# Side-chain requirements of an antibody interface with a HicA family toxin

A surface rich in glycine, alanine and proline gives a binder little side chain to grip, and when lysine and arginine border it, shape and charge must be matched together. This is the problem posed by a type II toxin-antitoxin system HicA family toxin from Micrococcales, where the site spans an exposed loop, the end of a helix and the edge of a sheet. All structures and binding outcomes here are predicted, not measured.

The target sequence is: MKEAKRGEVEKFLREQGYSVASDKGDHTKWSKPGARSIPLPRHNRISPGVLRSIEKVIGHLPEEWK

The starting antibody Fv is: VH: QVQLQQSGTELMRPGASVKISCKAFGYTFTKHFINWMKQRPGQGLDWIGYIVPRTGFSTNNRKFKGKATLTVDRSSSTAYMELSSLTSEDSAVYYCARLDSRYANFAYWGQGTLVTVSA VL: DIVLTQSPTYLAVSLGQRATISCRASESLIHNGYNYLHWYQQKPGQPPKLLIYRASNLQSGIPARFSGSGSRTDFTLTINPVETDDVATYYCQQSRREPQTFGSGTKLEIK

Folding the sequences together gives this model.
Amino acid sequence: MKEAKRGEVEKFLREQGYSVASDKGDHTKWSKPGARSIPLPRHNRISPGVLRSIEKVIGHLPEEWK
Amino acid sequence: QVQLQQSGTELMRPGASVKISCKAFGYTFTKHFINWMKQRPGQGLDWIGYIVPRTGFSTNNRKFKGKATLTVDRSSSTAYMELSSLTSEDSAVYYCARLDSRYANFAYWGQGTLVTVSA
Amino acid sequence: DIVLTQSPTYLAVSLGQRATISCRASESLIHNGYNYLHWYQQKPGQPPKLLIYRASNLQSGIPARFSGSGSRTDFTLTINPVETDDVATYYCQQSRREPQTFGSGTKLEIK
């Protein structure tokens, strides 16, 4: 699992039907009807650990991050 | 065609546990979430929770925390729900249903599994 | 939790007439411009059957005499004209926010 740019992760989340529900504190909360919300850290790069958490909830990730 | 086939009626005693199966046909099992609902006789529906078949991630309505455990067997395309510490309040019909990822609705349901818990 | 309040609980309608069922949500059901409110029909011994999704979209295979309307918190299922096959219980359901919730149901009868 590779690090990914925040903008690329946000684009992926939008493609999966997520949108920002709240933008407070040290995380942005992304929500989608029928699925668990995803907290995204405010870093410019998203760690492999966070990407694995996203994959767990969504069920997949872009192959180029793996 | 898409089909969800549930295991049959369960006649149970208080304090026991029961595991209900939901076998998927006609689609790629790992591409869709499986949700579970409870319906007591003559009453409405309660959402229990869902499981992500590809990863095993699950989440429950807090009303069912500690009551229902959701699992999958990917090799058999089967989702399971285990109900623990059964009481008469657990007597109901239980449904599995496939979530539509885009519309977040339930177009495909299992036929239901009746669980009866008698003292 | 989002509470869905259906009215009426019981509805008796003459064959060929219009049936109207209301669902009110305790919070807005809008996400990205769409209402995540769905309608189901349930007959005894059967699972719920999806009729209308996202407030107003007719599910494939459902007769056009079923329609849905409303937005945000106030939603209506309309059956026009009512036929004998429509004797059932009807539920609204929201998937906007966890936990997903159902209305308490409306039983439709022919008078």
């Amino acid at each position: 699992m590779k690090e990914a740019k925040r903008g690329e992760v946000e684009k992926f989340l939008r493609e999966q039907g997520y949108s920002v529900a709240s933008d407070k504190g040290d995380h942005t909360k992304w929500s989608k009807p029928g699925a668990r919300s995803i907290p995204l850290p405010r870093h410019n790069r998203i760690s492999p650990g966070v990407l694995r958490s996203i994959e767990k909830v969504i069920g997949h990730l872009p192959e180029e991050w793996k | 065609q898409v089909q969800l086939q549930q295991s049959g009626t369960e006649l149970m005693r208080p304090g026991a546990s029961v595991k209900i199966s939901c076998k998927a046909f006609g689609y790629t099992f790992t591409k869709h979430f499986i949700n579970w609902m409870k319906q007591r006789p003559g009453q409405g529906l309660d959402w229990i929770g869902y499981i992500v078949p590809r990863t095993g991630f699950s989440t429950n309505n807090r009303k069912f925390k500690g009551k229902a455990t959701l699992t999958v067997d990917r090799s058999s395309s089967t989702a399971y729900m285990e109900l623990s510490s059964l009481t008469s309040e657990d007597s109901a019909v239980y449904y599995c249903a496939r979530l539509d990822s885009r519309y977040a609705n339930f177009a495909y349901w299992g036929q239901g599994t009746l669980v009866t818990v008698s003292a | 939790d989002i509470v869905l309040t259906q009215s009426p609980t019981y509805l008796a309608v003459s064959l060929g007439q219009r049936a109207t069922i209301s669902c009110r949500a305790s919070e807005s059901l809008i996400h990205n411009g769409y209402n995540y409110l769905h309608w189901y029909q349930q007959k005894p011994g059967q699972p719920p059957k999806l009729l209308i999704y996202r407030a107003s979209n007719l599910q494939s295979g459902i007769p056009a005499r079923f329609s849905g309307s409303g937005s945000r918190t106030d939603f209506t299922l309309t059956i026009n004209p009512v036929e004998t096959d429509d004797v059932a219980t009807y539920y609204c359901q929201q998937s906007r926010r966890e936990p997903q919730t159902f209305g308490s149901g409306t039983k439709l009868e022919i008078k």

Numbering is sequential along each chain, and binder residues are marked heavy or light. Each variant is made from, and compared with, the incumbent, the best design so far.

## 1. Light Y36→L and R96→G

Light Y36, in CDR-L1, rests against target P33, which light R96 in CDR-L3 only grazes. After these edits, the binder is predicted to show a large loss in affinity. No reliable complex emerges. Losing an aromatic face against proline may matter, as may glycine's flexibility, but the effects cannot be separated.

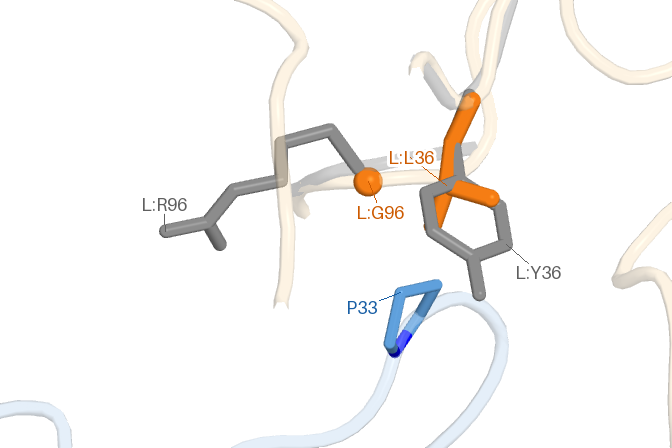
Light Y36→L and R96→G are laid onto the earlier pose beside target P33, with old side chains gray, new ones orange and target residues blue. These views use one predicted model apiece and draw its polar contacts as dashes; only those that persist from model to model count as bonds in the text.

## 2. Heavy F57→Y and T59→L, light Y36→L and E98→K

In CDR-H2, heavy F57 lies against target R36, K56 and V57, and heavy T59 hydrogen-bonds to target R36. Light E98 forms a salt bridge with that arginine, and light Y36 covers target P33. With these edits, the modelled binder appears to bind far less tightly.

Heavy Y57 hydrogen-bonds to the arginine and light L36 still meets the proline, but heavy L59 disengages and light K98 turns to target A35. Reversing a charge beside arginine is a plausible cause, though not an isolated one.

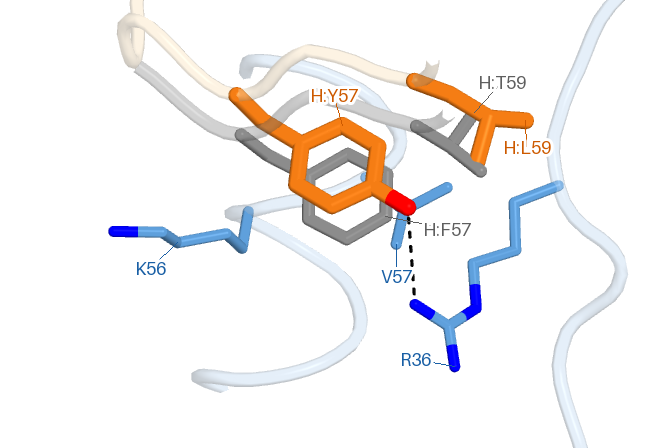
Heavy F57→Y and T59→L are shown with target R36, K56 and V57.

## 3. Heavy F33→M

Heavy F33, in CDR-H1, sits against target A35. Introducing methionine is expected to lower binding. The binder adopts a different pose, with heavy M33 against target Q16, suggesting that a flexible chain holds the original arrangement less well than a ring.

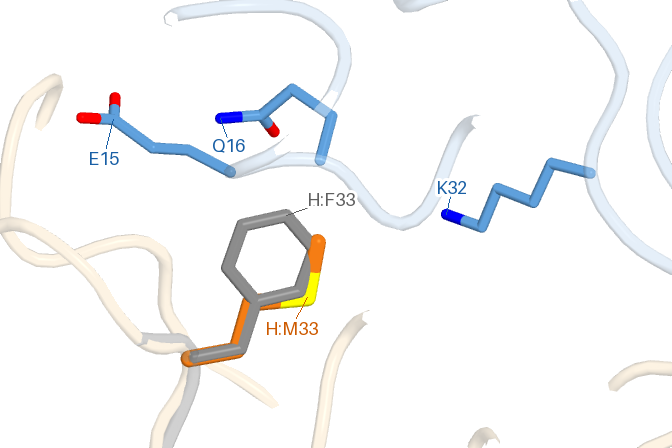
Heavy F33→M is shown near target E15, Q16 and K32, with the old binder laid onto the new pose.

## 4. Heavy Y50→D, light Y36→Q, S95→N and E98→G

Heavy Y50 contacts target A35 and hydrogen-bonds to the backbone of target R36, the salt-bridge partner of light E98. Light Y36 meets target P33, and light S95 bonds backbone to backbone with target G34. After these edits, predicted affinity falls far below the incumbent's.

Light Q36 and N95 preserve their contacts, but heavy D50 only brushes target G34 and light G98 loses touch. Heavy T59 also releases target R36, and heavy S101 loses its bond to target K32. Stripping the arginine of its partners probably contributes.

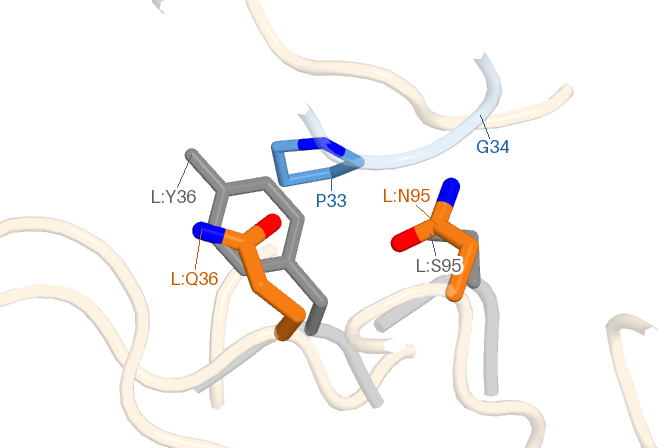
Light S95→N and Y36→Q are shown with target P33 and G34.

## 5. Heavy T55→D and light Y36→E

Heavy T55 hydrogen-bonds to the backbone of target K56 and nestles against target G59, while light Y36 covers target P33. With both made acidic, the binder appears in the prediction to bind much less tightly. Its placement is uncertain. Despite the basic residues nearby, carboxylates may be poor partners for backbone carbonyls and a proline ring.

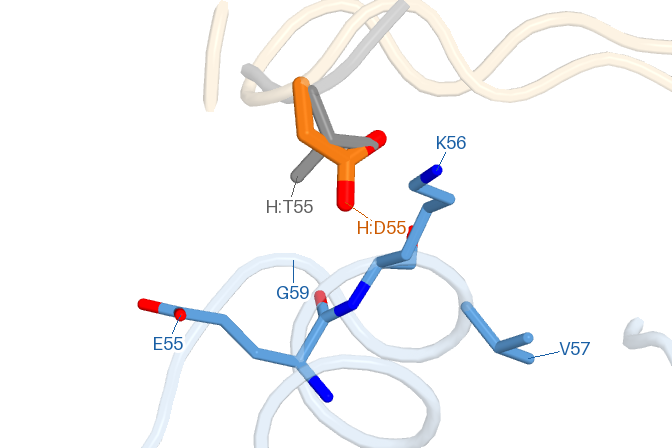
Heavy T55→D is laid onto the earlier pose near target E55, K56, V57 and G59.

## 6. Heavy F57→K and A104→I

Heavy F57 contacts target R36, K56 and V57, and heavy A104 in CDR-H3 touches target P33. Introducing these edits is predicted to lower binding sharply.

The pose shifts: heavy I104 keeps the proline and heavy S101 reaches target Q16, but heavy K57 disengages, and heavy F33 and Y50 leave target A35. Repulsion between lysine and the basic patch, or crowding by isoleucine, could be responsible.

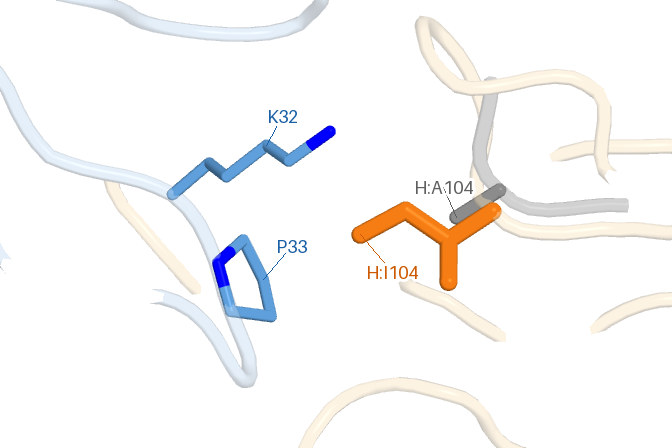
Heavy A104→I is shown with target K32 and P33, the old binder laid onto the new pose.

## 7. Heavy R54→Q, T55→V and F57→W, light Y36→W

Heavy R54 lies near the like charge of target K66, heavy T55 bonds to the target K56 backbone, and heavy F57 contacts target R36, K56 and V57. Light Y36 meets target P33. After these edits, the computed affinity shows a large loss. No dependable structure results, so any relief of repulsion is hidden, and neither the missing hydroxyl nor either larger ring can be singled out.

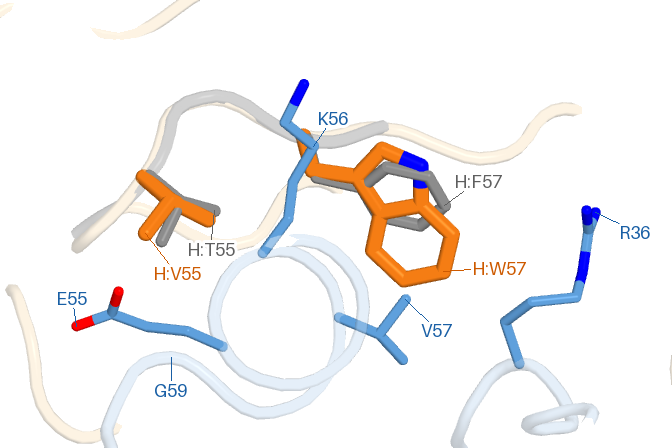
Heavy F57→W and T55→V are laid onto the earlier pose near target R36, E55, K56, V57 and G59.

## 8. Heavy F33→K and Y50→F, light Y36→D and S95→L

Heavy F33 and Y50 flank target A35, with the tyrosine also bonding to the target R36 backbone. Light Y36 and S95 meet target P33 and G34, respectively. With these edits, the binder is expected to bind far less tightly. The complex is unresolved, perhaps because charges replace rings around a largely nonpolar loop tip while a hydroxyl is also lost.

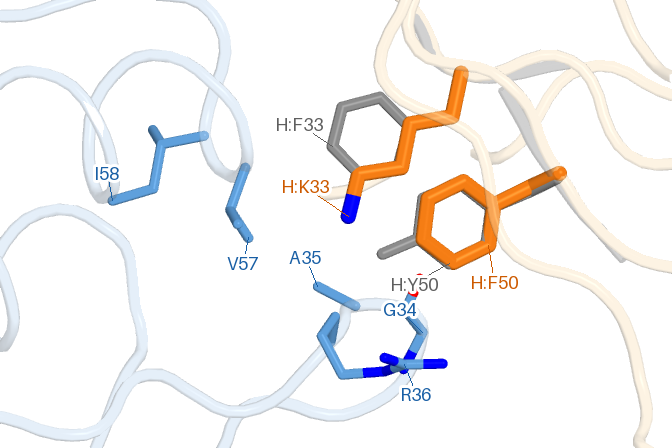
Heavy F33→K and Y50→F are laid onto the earlier pose near target G34, A35, R36, V57 and I58.

## 9. Heavy F33→Y and light R97→G

Heavy F33 touches target A35, whereas light R97 has no lasting contact. Introducing these edits is predicted to raise binding, and both pass into the new incumbent.

Heavy Y33 hydrogen-bonds to the backbone of target V57 and I58. Helix ends often expose unpaired backbone groups, which a hydroxyl on a rigid ring is well suited to reach. Light G97 makes no contact, but removing a positive charge near a basic target may also help.

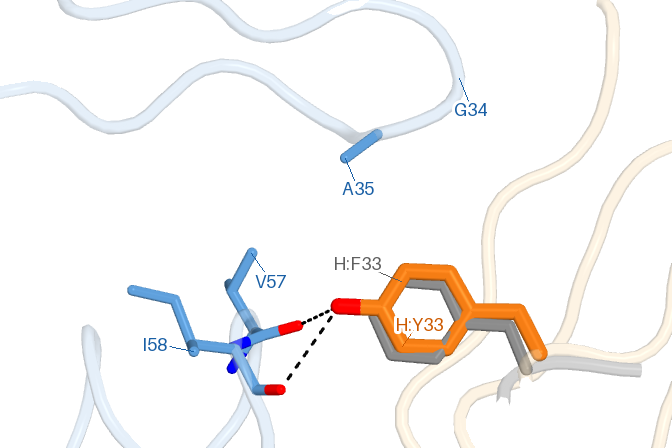
Heavy F33→Y is shown with target G34, A35, V57 and I58.

## 10. Heavy A104→E and light Y36→D

Both original residues lie against target P33. After these edits, the binder is predicted to lose much of the incumbent's affinity. No trustworthy pose is found. Neighboring carboxylates would probably repel each other and gain little from shedding water against proline.

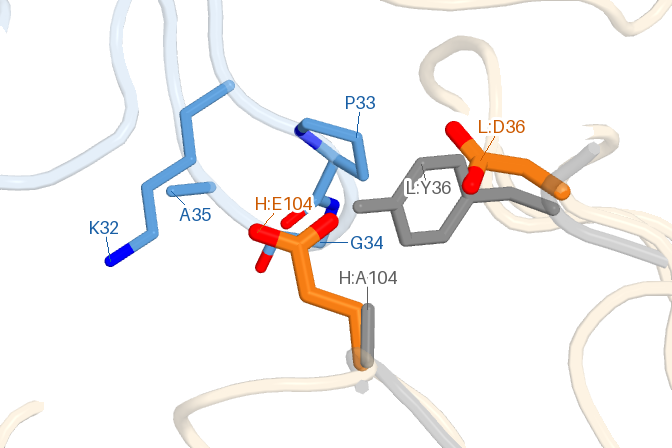
Heavy A104→E and light Y36→D are laid onto the earlier pose near target K32, P33, G34 and A35.

## 11. Heavy V52→I and F57→V

Heavy V52 skims target K56, V57 and G59, while heavy F57 spans target R36, K56 and V57. With these edits, the modelled binder appears to bind less tightly.

Both new residues contact only target R36. Heavy Y33 gains contacts with the target loop but loses its bond to target I58, and heavy T55 loses its bond to target K56. The aliphatic pair seems unable to bridge loop and helix as the ring does.

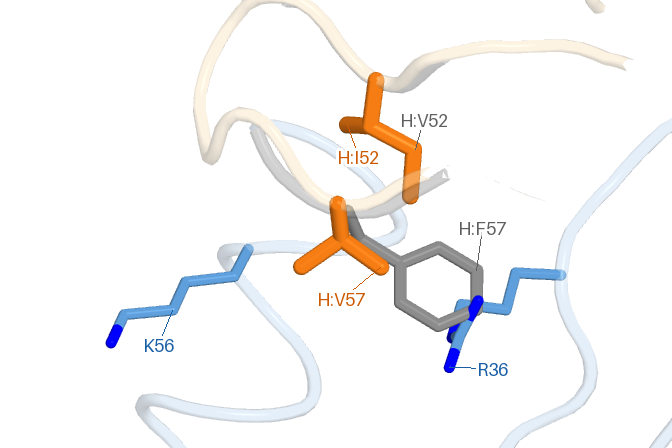
Heavy F57→V and V52→I are shown with target R36 and K56, the old binder laid onto the new pose.

## 12. Heavy F57→W, L99→F, R102→I and N105→H

Heavy F57 spans target R36, K56 and V57. In CDR-H3, heavy L99 touches target G34, while heavy R102 and N105 make no persistent contact. Introducing these edits is expected to raise binding, and all are carried forward.

Heavy W57 and F99 keep their predecessors' partners, and heavy I102 and H105 remain uninvolved. Heavy Y33 now also leans on target I58, and light E98 on target R36. Broader rings may fit better against the basic side chains and the glycine, although the credit cannot be divided. Heavy W57 also occurs in variant 7, whose predicted loss therefore probably depends on its other edits.

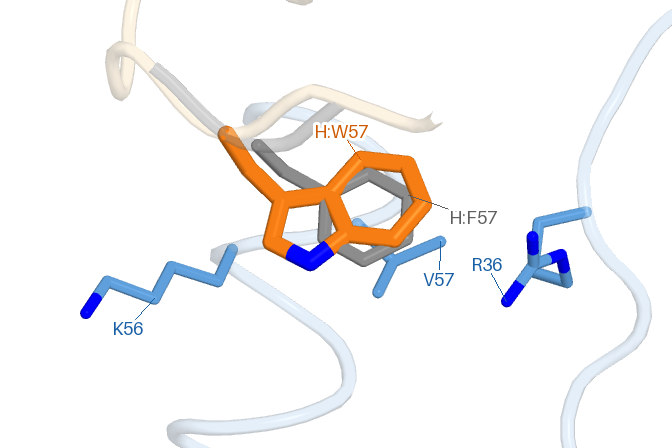
Heavy F57→W is shown with target R36, K56 and V57.

## 13. Light P99→A

Light P99, in CDR-L3, makes no sustained contact with the target. After this edit, the binder is predicted to gain affinity, and the variant becomes the incumbent.

The alanine also stays clear of the target, but light G97 now bonds backbone to backbone with target G34, and light E98 settles against target A35. Heavy T59 loses its packing with target R36 while keeping the hydrogen bond. Removing proline's constraint probably lets CDR-L3 fit the target loop more closely.

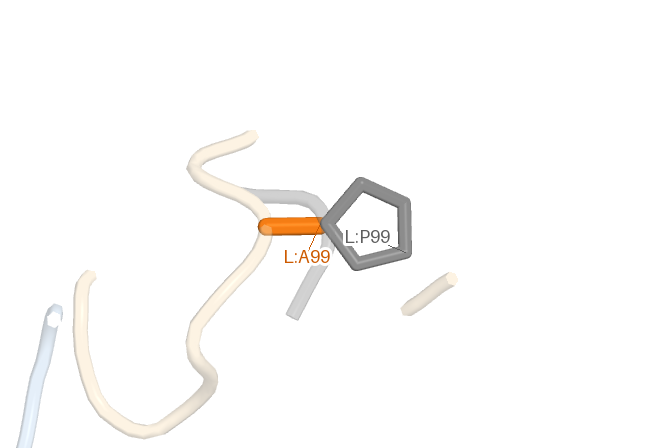
Light P99→A is shown, with no target residue close enough to be drawn.

## 14. Heavy T55→F

Heavy T55 hydrogen-bonds to the target K56 backbone and contacts target K56 and G59. With phenylalanine here, the binder appears by computation to bind far less tightly. The ring keeps the packing and extends it to target E55, but cannot form the hydrogen bond, for which extra surface seems a poor substitute.

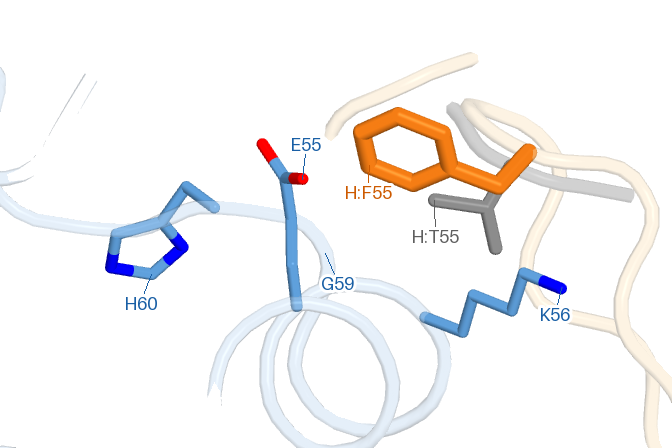
Heavy T55→F is shown with target E55, K56, G59 and H60.

## 15. Heavy T55→V

This edit replaces the hydroxyl of heavy T55, which bonds to the target K56 backbone, with a methyl group. Introducing it is predicted to lower binding greatly.

Heavy V55 still touches target K56 and G59, but the hydrogen bond disappears and heavy Y33 loses its hold on target I58. Because valine and threonine are nearly the same shape, the hydroxyl is the likely difference, consistent with the predicted losses in variants 5, 7 and 14.

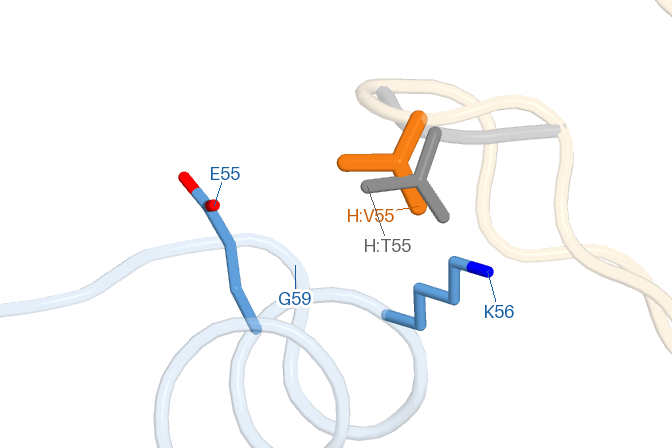
Heavy T55→V is shown with target E55, K56 and G59.

## 16. Light H31→Y and S95→M

Light H31 hydrogen-bonds to target S19 and the target G17 backbone, and touches target P33. Light S95 pairs with the target G34 backbone. After these edits, predicted affinity is about level with that of the incumbent, which is retained.

Light Y31 bonds to the backbone of target S19 and S31 and keeps the proline contact. Light M95 preserves the backbone pairing and adds packing against the glycine. Equivalent contacts seem to be exchanged, though opposing effects could also cancel.

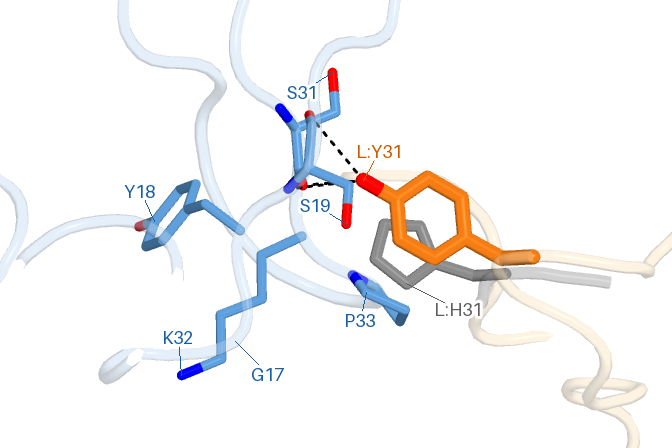
Light H31→Y is shown with target G17, Y18, S19, S31, K32 and P33.

## 17. Heavy Y33→W and T55→V, light R96→H and G97→A

Heavy Y33 bonds to the backbone of target V57 and I58, and heavy T55 to that of target K56. Light R96 grazes target K32 to G34, and light G97 bonds to the target G34 backbone. With these edits, the binder is expected to bind less tightly, and none is kept.

Heavy W33 contacts target A35 and I58, heavy V55 keeps its packing, and light H96 and A97 touch only lightly. The hydrogen bonds from the edited positions vanish, which probably explains the decline. The contacts do not explain why it is milder than with heavy T55→V alone.

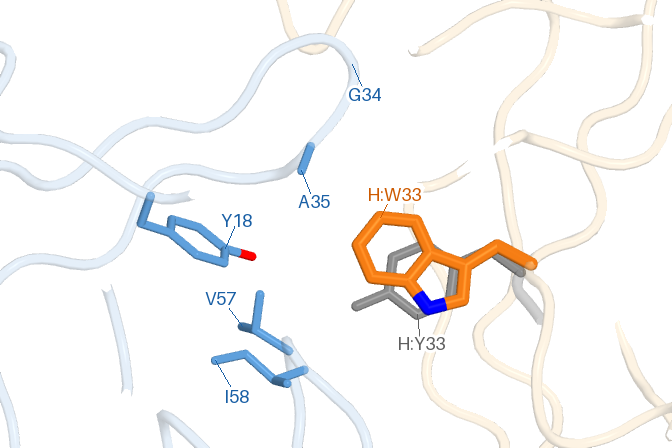
Heavy Y33→W is shown with target Y18, G34, A35, V57 and I58.

## What the target asks of a binder

The best design overall is variant 13, which carries heavy F33→Y, F57→W, L99→F, R102→I and N105→H with light R97→G and P99→A. Its interface is modelled with confidence, and it is predicted to bind far more tightly than the starting design.

Its sequence is: VH: QVQLQQSGTELMRPGASVKISCKAFGYTFTKHYINWMKQRPGQGLDWIGYIVPRTGWSTNNRKFKGKATLTVDRSSSTAYMELSSLTSEDSAVYYCARFDSIYAHFAYWGQGTLVTVSA VL: DIVLTQSPTYLAVSLGQRATISCRASESLIHNGYNYLHWYQQKPGQPPKLLIYRASNLQSGIPARFSGSGSRTDFTLTINPVETDDVATYYCQQSRGEAQTFGSGTKLEIK

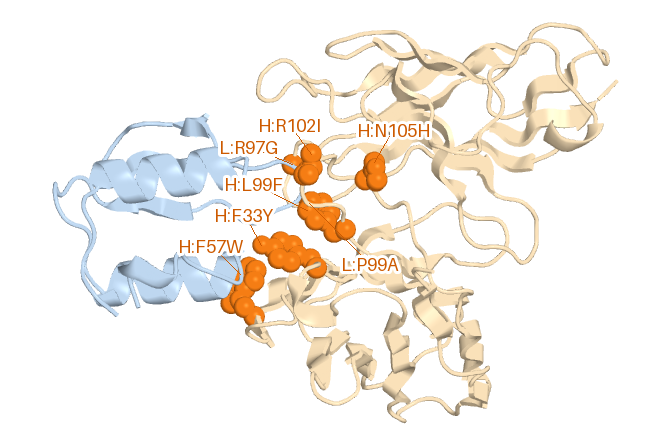
The final complex is shown with the target pale blue, the binder pale orange and side chains that differ from the start as orange spheres.

At the end of the target helix, the predictions favor hydroxyls that reach the backbone: threonine at heavy 55, supported by single edits, and tyrosine at heavy 33. Around target R36, they favor a broad aromatic ring at heavy 57, together with heavy Y50, heavy T59 and the negative charge of light E98.

At the tip of the target loop, they favor light Y36 and a small heavy A104 against target P33, and heavy F99 against target G34, although none is tested alone. CDR-L3 fares best with glycine at light 97 and alanine replacing proline at light 99, while light 31 and 95 tolerate tyrosine and methionine together.

The changes to avoid, on these predictions, are acidic groups against target P33, lysines facing target R36, and greater hydrophobic contact bought at the cost of a hydrogen bond to the end of the helix.